# Designing a minibinder for ribosomal protein bS20

The target is bS20 from Bacillota, a protein of the small ribosomal subunit. The site is mostly helical, with nonpolar residues lying among many lysines and arginines. All structures and binding effects here come from prediction, not measurement.

Target sequence: MANIKSQKKRILTNAKSNDINTARRTRVKNLTKEFMTFIEAKDIAGAEAKLPELVSELMSSDIMHKKSSSRKIAYASRLLDELKKQA

Starting binder, 93 residues: MSEEERREVLARAFGLYASLQLELAADAQREGDEEDYEESYAEAGRAYRRARAEAEREIVRLYRRIFAALENGDDDDAERFLERLEEKQERLQ

Backbone model:
């Protein structure tokens, strides 16, 4: 018996569009992971270098609404500011 | 920086990471990319568990609703709850 998720996958699959969207998700995923790694290690310089790359990708992608992108960017910026104040 | 302040920064960082991974999971589900969905969902779960100790009760409830919505294939609900989560996180900052 096929589940709803499997049926949605078949209906929504578009090979060309899927490849492009996968690449966008992968870039955001990698940039976010790298930023988090720098924050965990308290590497302020690394986090500062990575944040503009993350900002650029979040603002240019349509993975989420632009409002959500802006909110996440503001949140990431405040995290870095907090780390710098506590360093 | 005190150890307590460091843990708070990290908990908030994992909260950001979890919410980003949930956005990626919702996008992957909408596009039918099951492999990316499962990866992002698992990453969000791991990050949420690391952040949970610092989360407000309502934020924890919203995370649970997002995970449940994704499990049920209701990506519209997941996106709606993600927006509410961000609004709550902004007010705590």
């Amino acid at each position: 018996m096929a589940n709803i998720k499997s049926q949605k996958k078949r209906i929504l699959t578009n090979a060309k569009s899927n490849d492009i969207n996968t690449a966008r998700r992968t870039r955001v995923k990698n940039l976010t992971k790298e930023f988090m790694t720098f924050i965990e290690a308290k590497d302020i310089a690394g986090a500062e270098a990575k944040l503009p790359e993350l900002v650029s990708e979040l603002m240019s992608s349509d993975i989420m609404h632009k409002k959500s992108s802006s909110r996440k960017i503001a949140y990431a910026s405040r995290l870095l500011d907090e780390l710098k104040k506590q360093a | 920086m005190s150890e307590e302040e460091r843990r708070e920064v990290l908990a908030r960082a994992f909260g950001l990471y979890a919410s980003l991974q949930l956005e990626l999971a919702a996008d992957a589900q909408r596009e039918g990319d099951e492999e990316d969905y499962e990866e992002s969902y698992a990453e969000a779960g791991r990050a949420y568990r690391r952040a949970r100790a610092e989360a407000e009760r309502e934020i924890v409830r919203l995370y649970r609703r997002i995970f449940a919505a994704l499990e049920n294939g209701d990506d519209d609900d997941a996106e709606r709850f993600l927006e509410r989560l961000e609004e709550k996180q902004e007010r705590l900052q």

The binder lays helix 1 across the target, from around K42 to N21, while helices 2 and 4 add contacts alongside. Every edit is in the binder, and each trial is compared with the baseline, the best design so far.

## Trial 1: S40D

Q: Going by the predictions, should S40D be avoided?

A: Yes, predicted binding drops. Serine in helix 2 only grazes the target's K29, whereas aspartate forms a salt bridge with it. However, the binder's E90 loses its bridge to target R71, and E86 leaves target S68. Those losses may outweigh the gain. The baseline stays.

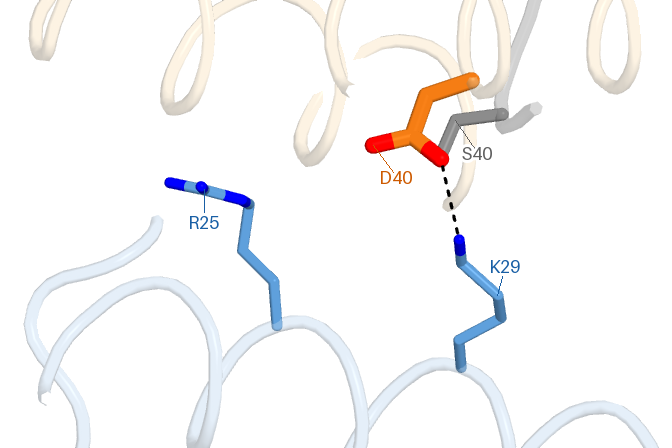
S40D near target R25 and K29, with the old side chain gray, the new one orange and target residues blue. Dashes in these pictures mark polar contacts in a single prediction; a bond that most other predictions lack is treated as absent in the text.

## Trial 2: A13N

Q: Does A13N reduce predicted binding to the target?

A: Yes, sharply, and no reliable complex emerges. The alanine in helix 1 rests against the target's M36 and L79. Asparagine is larger and polar, so it probably fits badly among side chains that offer its amide little hydrogen bonding. Alanine is kept.

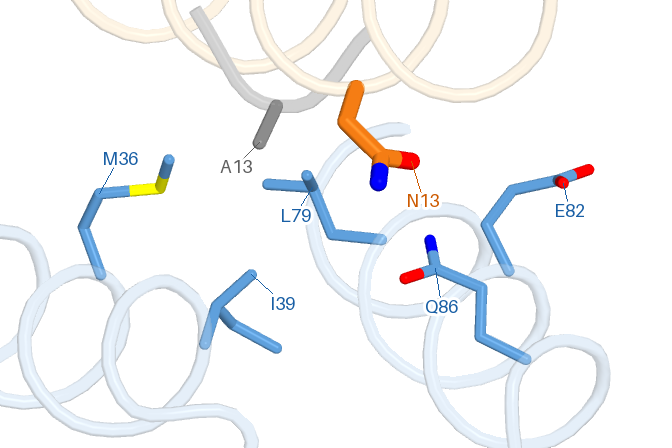
A13N with target M36, I39 and L79.

## Trial 3: E23Q, G32T and Q89L

Q: Verdict on E23Q, G32T and Q89L together?

A: Highly detrimental in the prediction, with the binder's placement left uncertain. E23Q removes the charge that pairs with target K72. The binder's Q89 originally lies against target Y75, and its loop residue G32 has no lasting contact. Losing the salt bridge is a plausible cause, but the edits cannot be separated. None is kept.

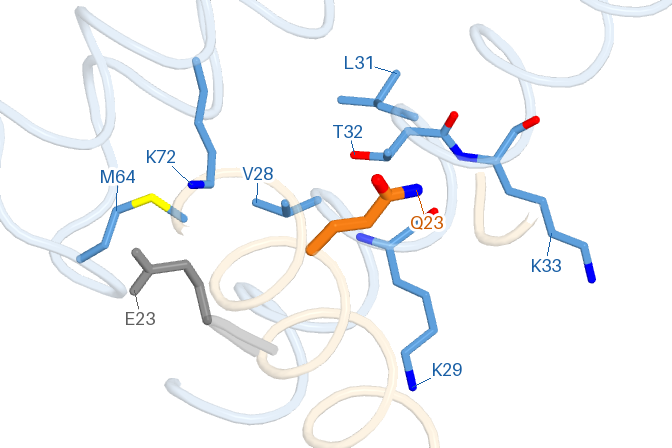
E23Q, laid onto the earlier design's pose, with target residues including M64 and K72.

## Trial 4: M1Q, L24Q and E86Y

Q: True or false: with M1Q, L24Q and E86Y, predicted binding falls below the baseline's.

A: True, far below, and the model finds no convincing arrangement. In the baseline, M1 touches target K42 and Q86, L24 nestles among target R25, V28, K29 and I63, and E86 pairs with target K72. Nonpolar packing and a complementary charge are given up together, and either could matter. The baseline stands.

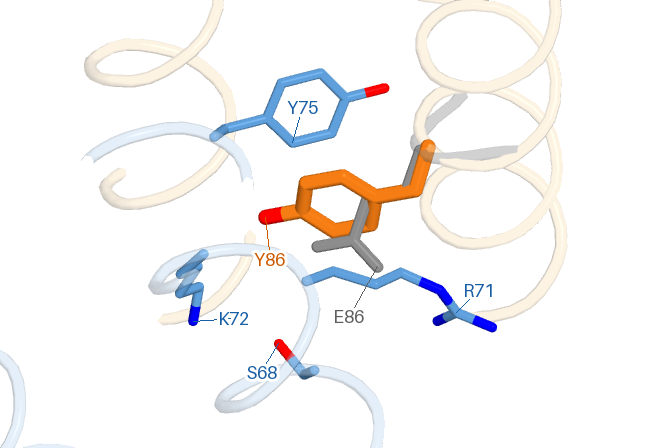
E86Y with target S68, R71, K72 and Y75.

## Trial 5: Y17H

Q: Does the model say Y17H favours binding or disfavours it?

A: Neither, it seems. Tyrosine in helix 1 covers the target's T32, K33 and M36. The smaller histidine ring lets go of K33 but keeps the others, suggesting that the K33 contact is dispensable. With no predicted gain, tyrosine stays.

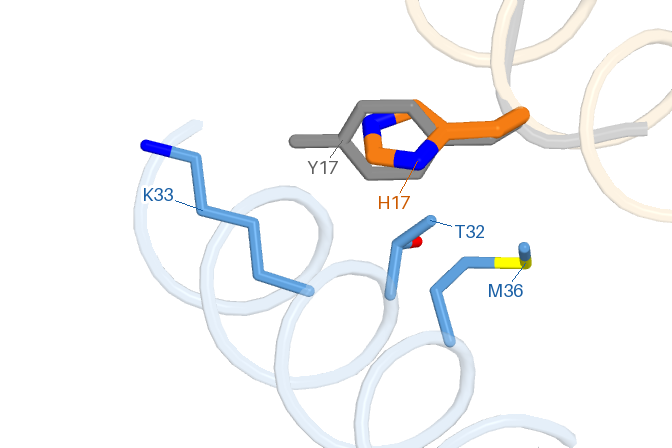
Y17H with target T32, K33 and M36.

## Trial 6: L20T, E31K and E90Q

Q: Does the variant with L20T, E31K and E90Q gain or lose predicted affinity?

A: It loses a great deal, and its position on the target is unresolved. Originally, L20 lies against target T32 and K72, E31 hydrogen bonds to target N21, and E90 pairs with target R71. The edits make a packing residue polar and remove negative charge facing a basic protein. Any could contribute, and none is retained.

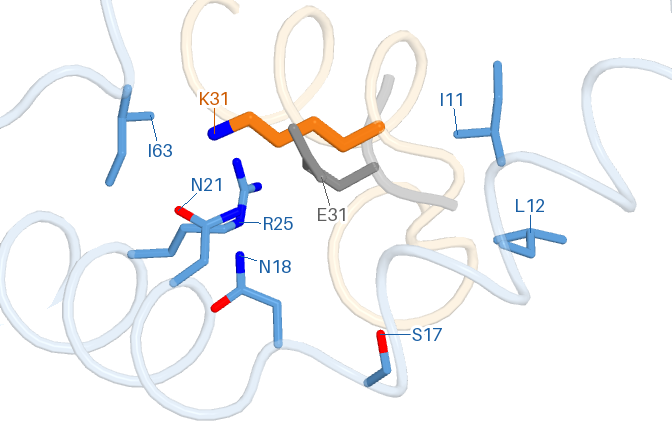
E31K with target residues including N18, N21 and R25.

## Trial 7: L16F, L20W and D36S

Q: Should the combination of L16F, L20W and D36S be avoided?

A: Yes, computed binding drops steeply, leaving no dependable pose. L16 sits against target Y75 and A76, a helical turn from the binder's L20. Aromatic rings at both positions may crowd the interface, while D36S removes a salt bridge to target R25. The causes remain entangled, and the baseline is unchanged.

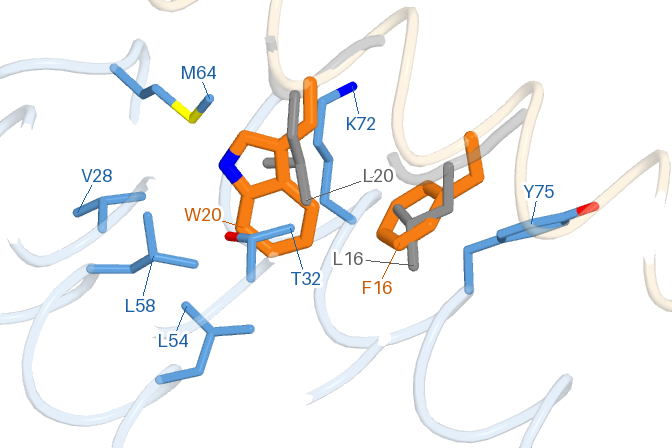
L20W and L16F with target residues including T32, K72 and Y75.

## Trial 8: S19D

Q: Does S19D reduce binding in the model?

A: Yes, severely, and the complex can no longer be modelled with confidence. Serine only brushes target K72, so an aspartate might seem a natural partner for that lysine. The contacts do not explain the loss, though aspartate is generally unfavourable in the middle of a helix. Serine stays.

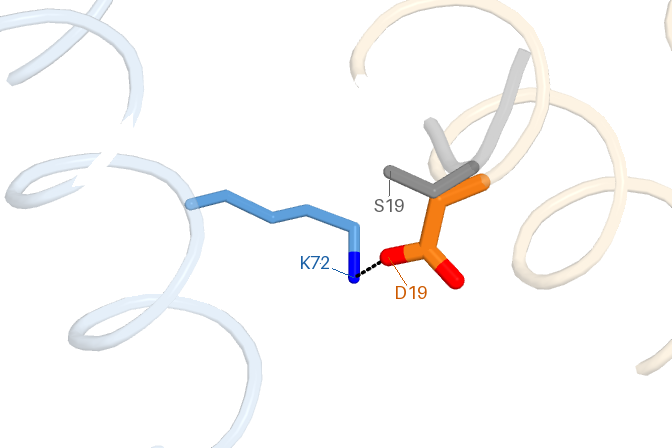
S19D with target K72.

## Trial 9: V9I, D36Q and A42R

Q: Verdict on V9I, D36Q and A42R?

A: Predicted to be very detrimental, with no trustworthy pose. V9 skims target L79, E82, L83 and Q86, and the binder's A42 makes no regular contact. As in trial 7, D36 loses the charge that pairs with target R25, which is suggestive but not an isolated test. The set is discarded.

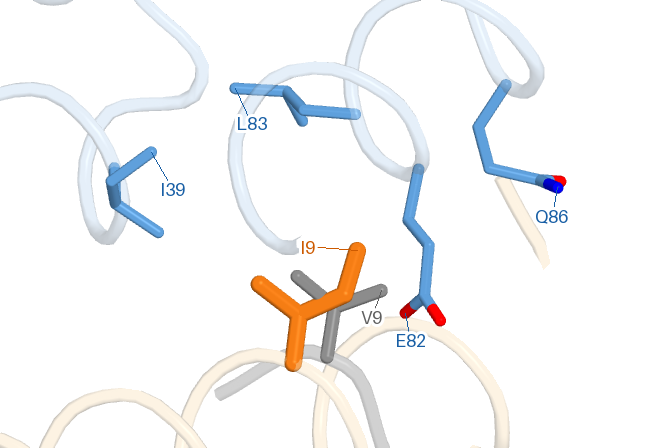
V9I with target I39, E82, L83 and Q86.

## Trial 10: V9L, R30A and E90D

Q: True or false: with V9L, R30A and E90D, the binder is expected to bind less well than the baseline.

A: True, predicted binding is weaker. Leucine reaches target L79 and L83 more fully than valine, alanine gives up only a glancing touch on target I63, and aspartate preserves the bridge to target R71. These contacts do not account for the decline. The baseline remains.

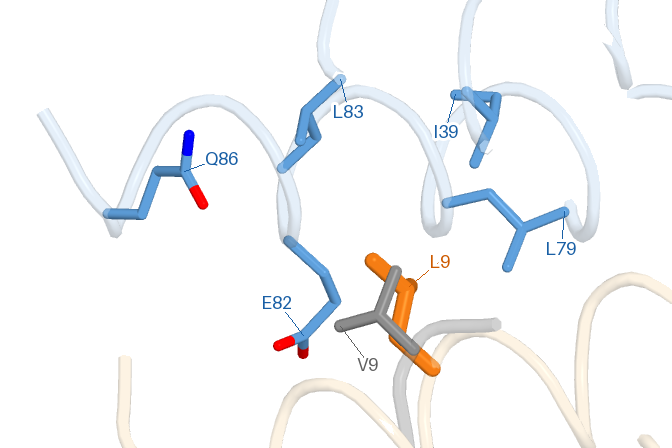
V9L with target residues including L79, E82 and L83.

## Trial 11: V9I, L10T and L20V

Q: Are V9I, L10T and L20V predicted to favour binding or disfavour it?

A: They favour it strongly. I9 settles against target E82 and L83. Position 10 trades packing on target E40 for a hydrogen bond to target K42, and the smaller V20 still touches target T32 and K72. The binder shifts, bringing A13 to target I39 and L16 to target F35.

Helix 1 may simply seat better, but no single edit can take the credit. V9I also appears in trial 9, so it guarantees nothing. All three edits enter the new baseline.

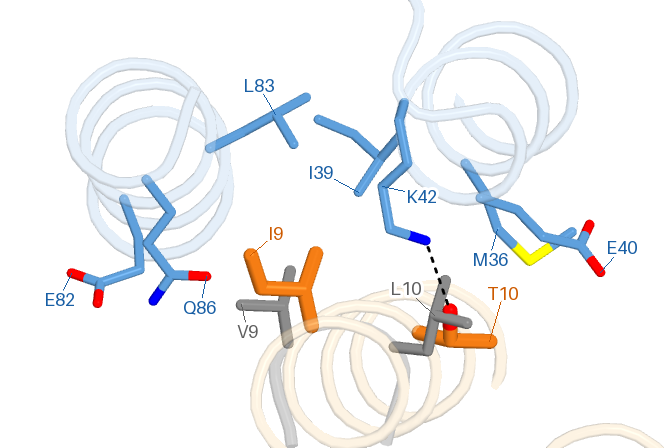
V9I and L10T with target residues including E40, K42, E82 and L83.

## Trial 12: F14Y

Q: Tell me whether the F14Y variant gains or loses predicted affinity.

A: Neither; it is about unchanged. Both rings lie against target M36 and E40, and tyrosine adds a hydrogen bond to E40. That bond may merely replace ones the groups would make with water. Phenylalanine stays.

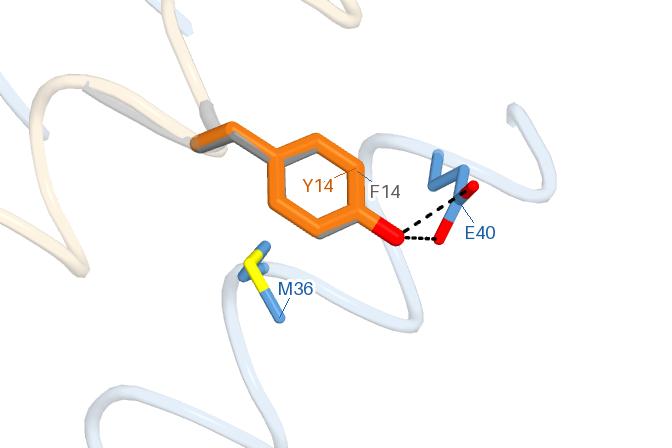
F14Y with target M36 and E40.

## Trial 13: R57P

Q: Should R57P be avoided?

A: No, it boosts predicted binding. Neither arginine nor proline at this helix 3 position keeps contact with the target. Yet the pose moves: L16 gains target T32, and the binder's E86 hydrogen bonds to target S68 in place of E23. The effect is presumably indirect, perhaps through proline's constrained backbone or the lost positive charge. R57P joins the baseline.

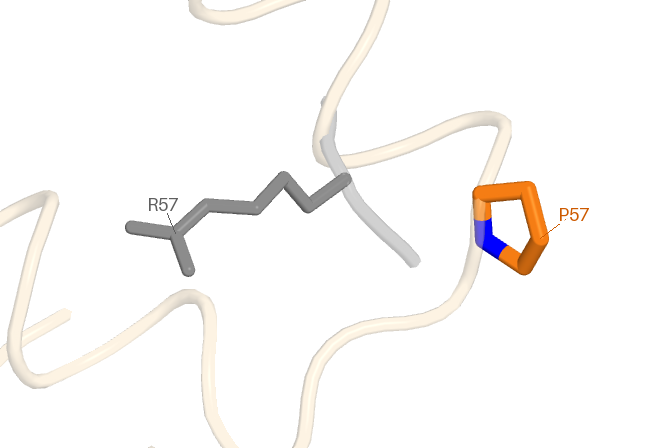
R57P, with the old binder laid onto the new pose and no target residue near enough to draw.

## Trial 14: E5Q

Q: Does E5Q reduce predicted binding?

A: No, it holds. Glutamate and glutamine both rest against the target's Q86 near the start of binder helix 1. That partner is neutral, so the charge probably matters little. The baseline keeps glutamate.

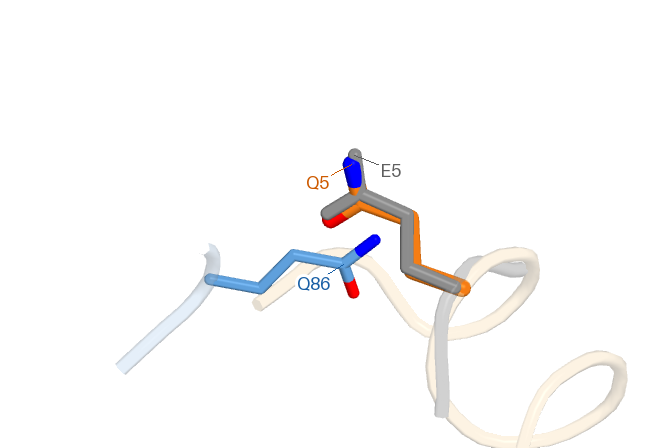
E5Q with target Q86.

## Trial 15: A13L, Y17W and G73E

Q: Verdict on A13L, Y17W and G73E?

A: Detrimental, according to the model. L13 extends to target E40 and L79, and W17 adds target K29, while the loop edit G73E loses a faint contact with target N3. Meanwhile, the binder's R6 and T10 lose their interactions with target K42, and I9 leaves target L83. Added bulk may lever the start of helix 1 away. The edits are dropped.

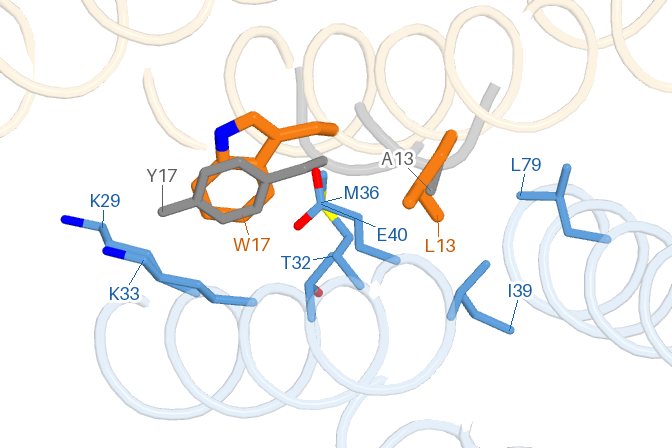
Y17W and A13L with target residues including K29, M36, E40 and L79.

## Trial 16: G32Y

Q: True or false: with G32Y, predicted binding is weaker than the baseline's.

A: False; it is about as good. Glycine in this loop hardly reaches target R10, whereas tyrosine lies against it. Such a peripheral contact may be worth little, or be offset by losing glycine's backbone freedom. Glycine stays.

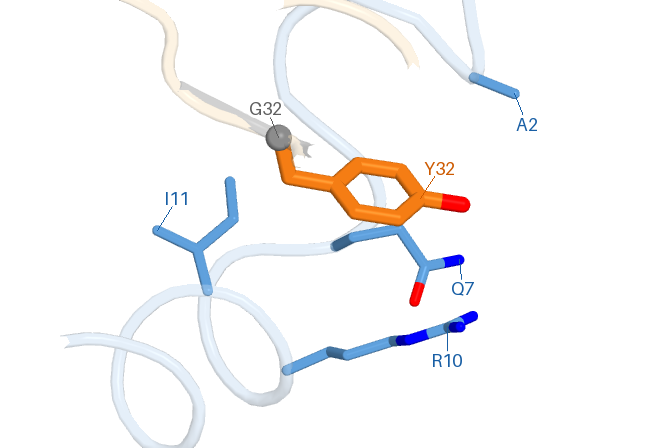
G32Y with target A2, Q7, R10 and I11.

## Trial 17: A13F, E83D and E90Q

Q: Does the model say A13F, E83D and E90Q favour binding or disfavour it?

A: They disfavour it heavily. F13 reaches beyond target M36 and I39 to F35, L79 and L80, but the binder shifts, and its M1 and T10 lose their contacts with target K42. Q90 still touches target R71 but without a salt bridge, and position 83 remains marginal. Crowding and lost charge are both plausible causes. The baseline is retained.

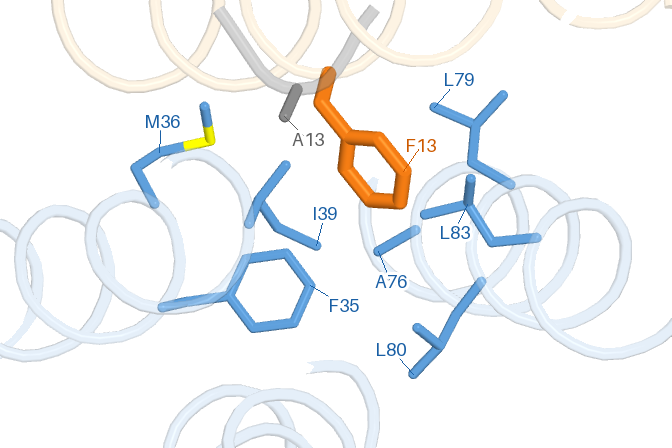
A13F with target residues including F35, M36, I39, L79 and L80.

## What this target wants from a binder

The best design comes from trial 13 and carries V9I, L10T, L20V and R57P. It is predicted to bind far better than the start, with a confidently modelled interface.

Final sequence: MSEEERREITARAFGLYASVQLELAADAQREGDEEDYEESYAEAGRAYRRARAEAEPEIVRLYRRIFAALENGDDDDAERFLERLEEKQERLQ

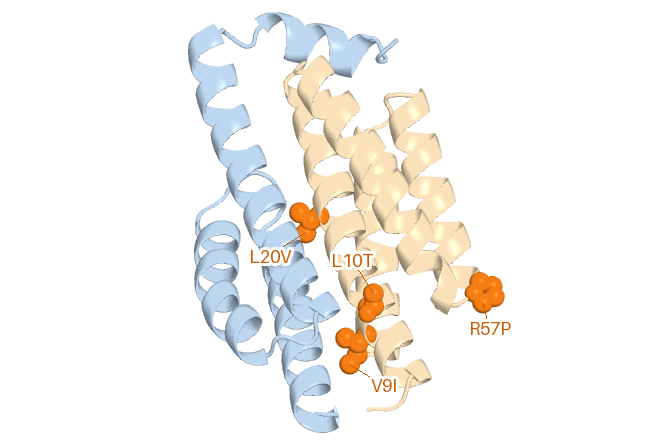
The final complex, with the target pale blue, the binder pale orange and side chains that differ from the start as orange spheres.

The predictions favour a closely seated helix 1. Binder I9, A13, F14, L16, Y17, V20 and L24 cover a strip that includes target V28, T32, F35, M36, I39, L79 and L83. Position 13 seems to need a small side chain: asparagine alone is damaging, and leucine and phenylalanine appear only in weaker variants. Isoleucine at 9, a hydrogen-bonding threonine at 10 and the compact, nonpolar valine at 20 are favoured as a set. Position 14 accepts phenylalanine or tyrosine, and 17 accepts tyrosine or histidine. Away from the interface, proline is preferred to arginine at 57.

Around that strip, the models favour keeping acidic side chains opposite the target's basic ones. Binder D27, D33 and D36 meet target R25, E39 meets K29, E23 and E86 meet K72, and E86, E87 and E90 meet R71. Every variant that neutralises binder position 23, 36, 86 or 90 fares much worse, though always with other edits present.

The predictions argue against adding acid indiscriminately, since aspartate at 19 or 40 hurts, and against adding bulk merely to touch more of the target. A new contact is best judged by whether the rest of the interface stays in place.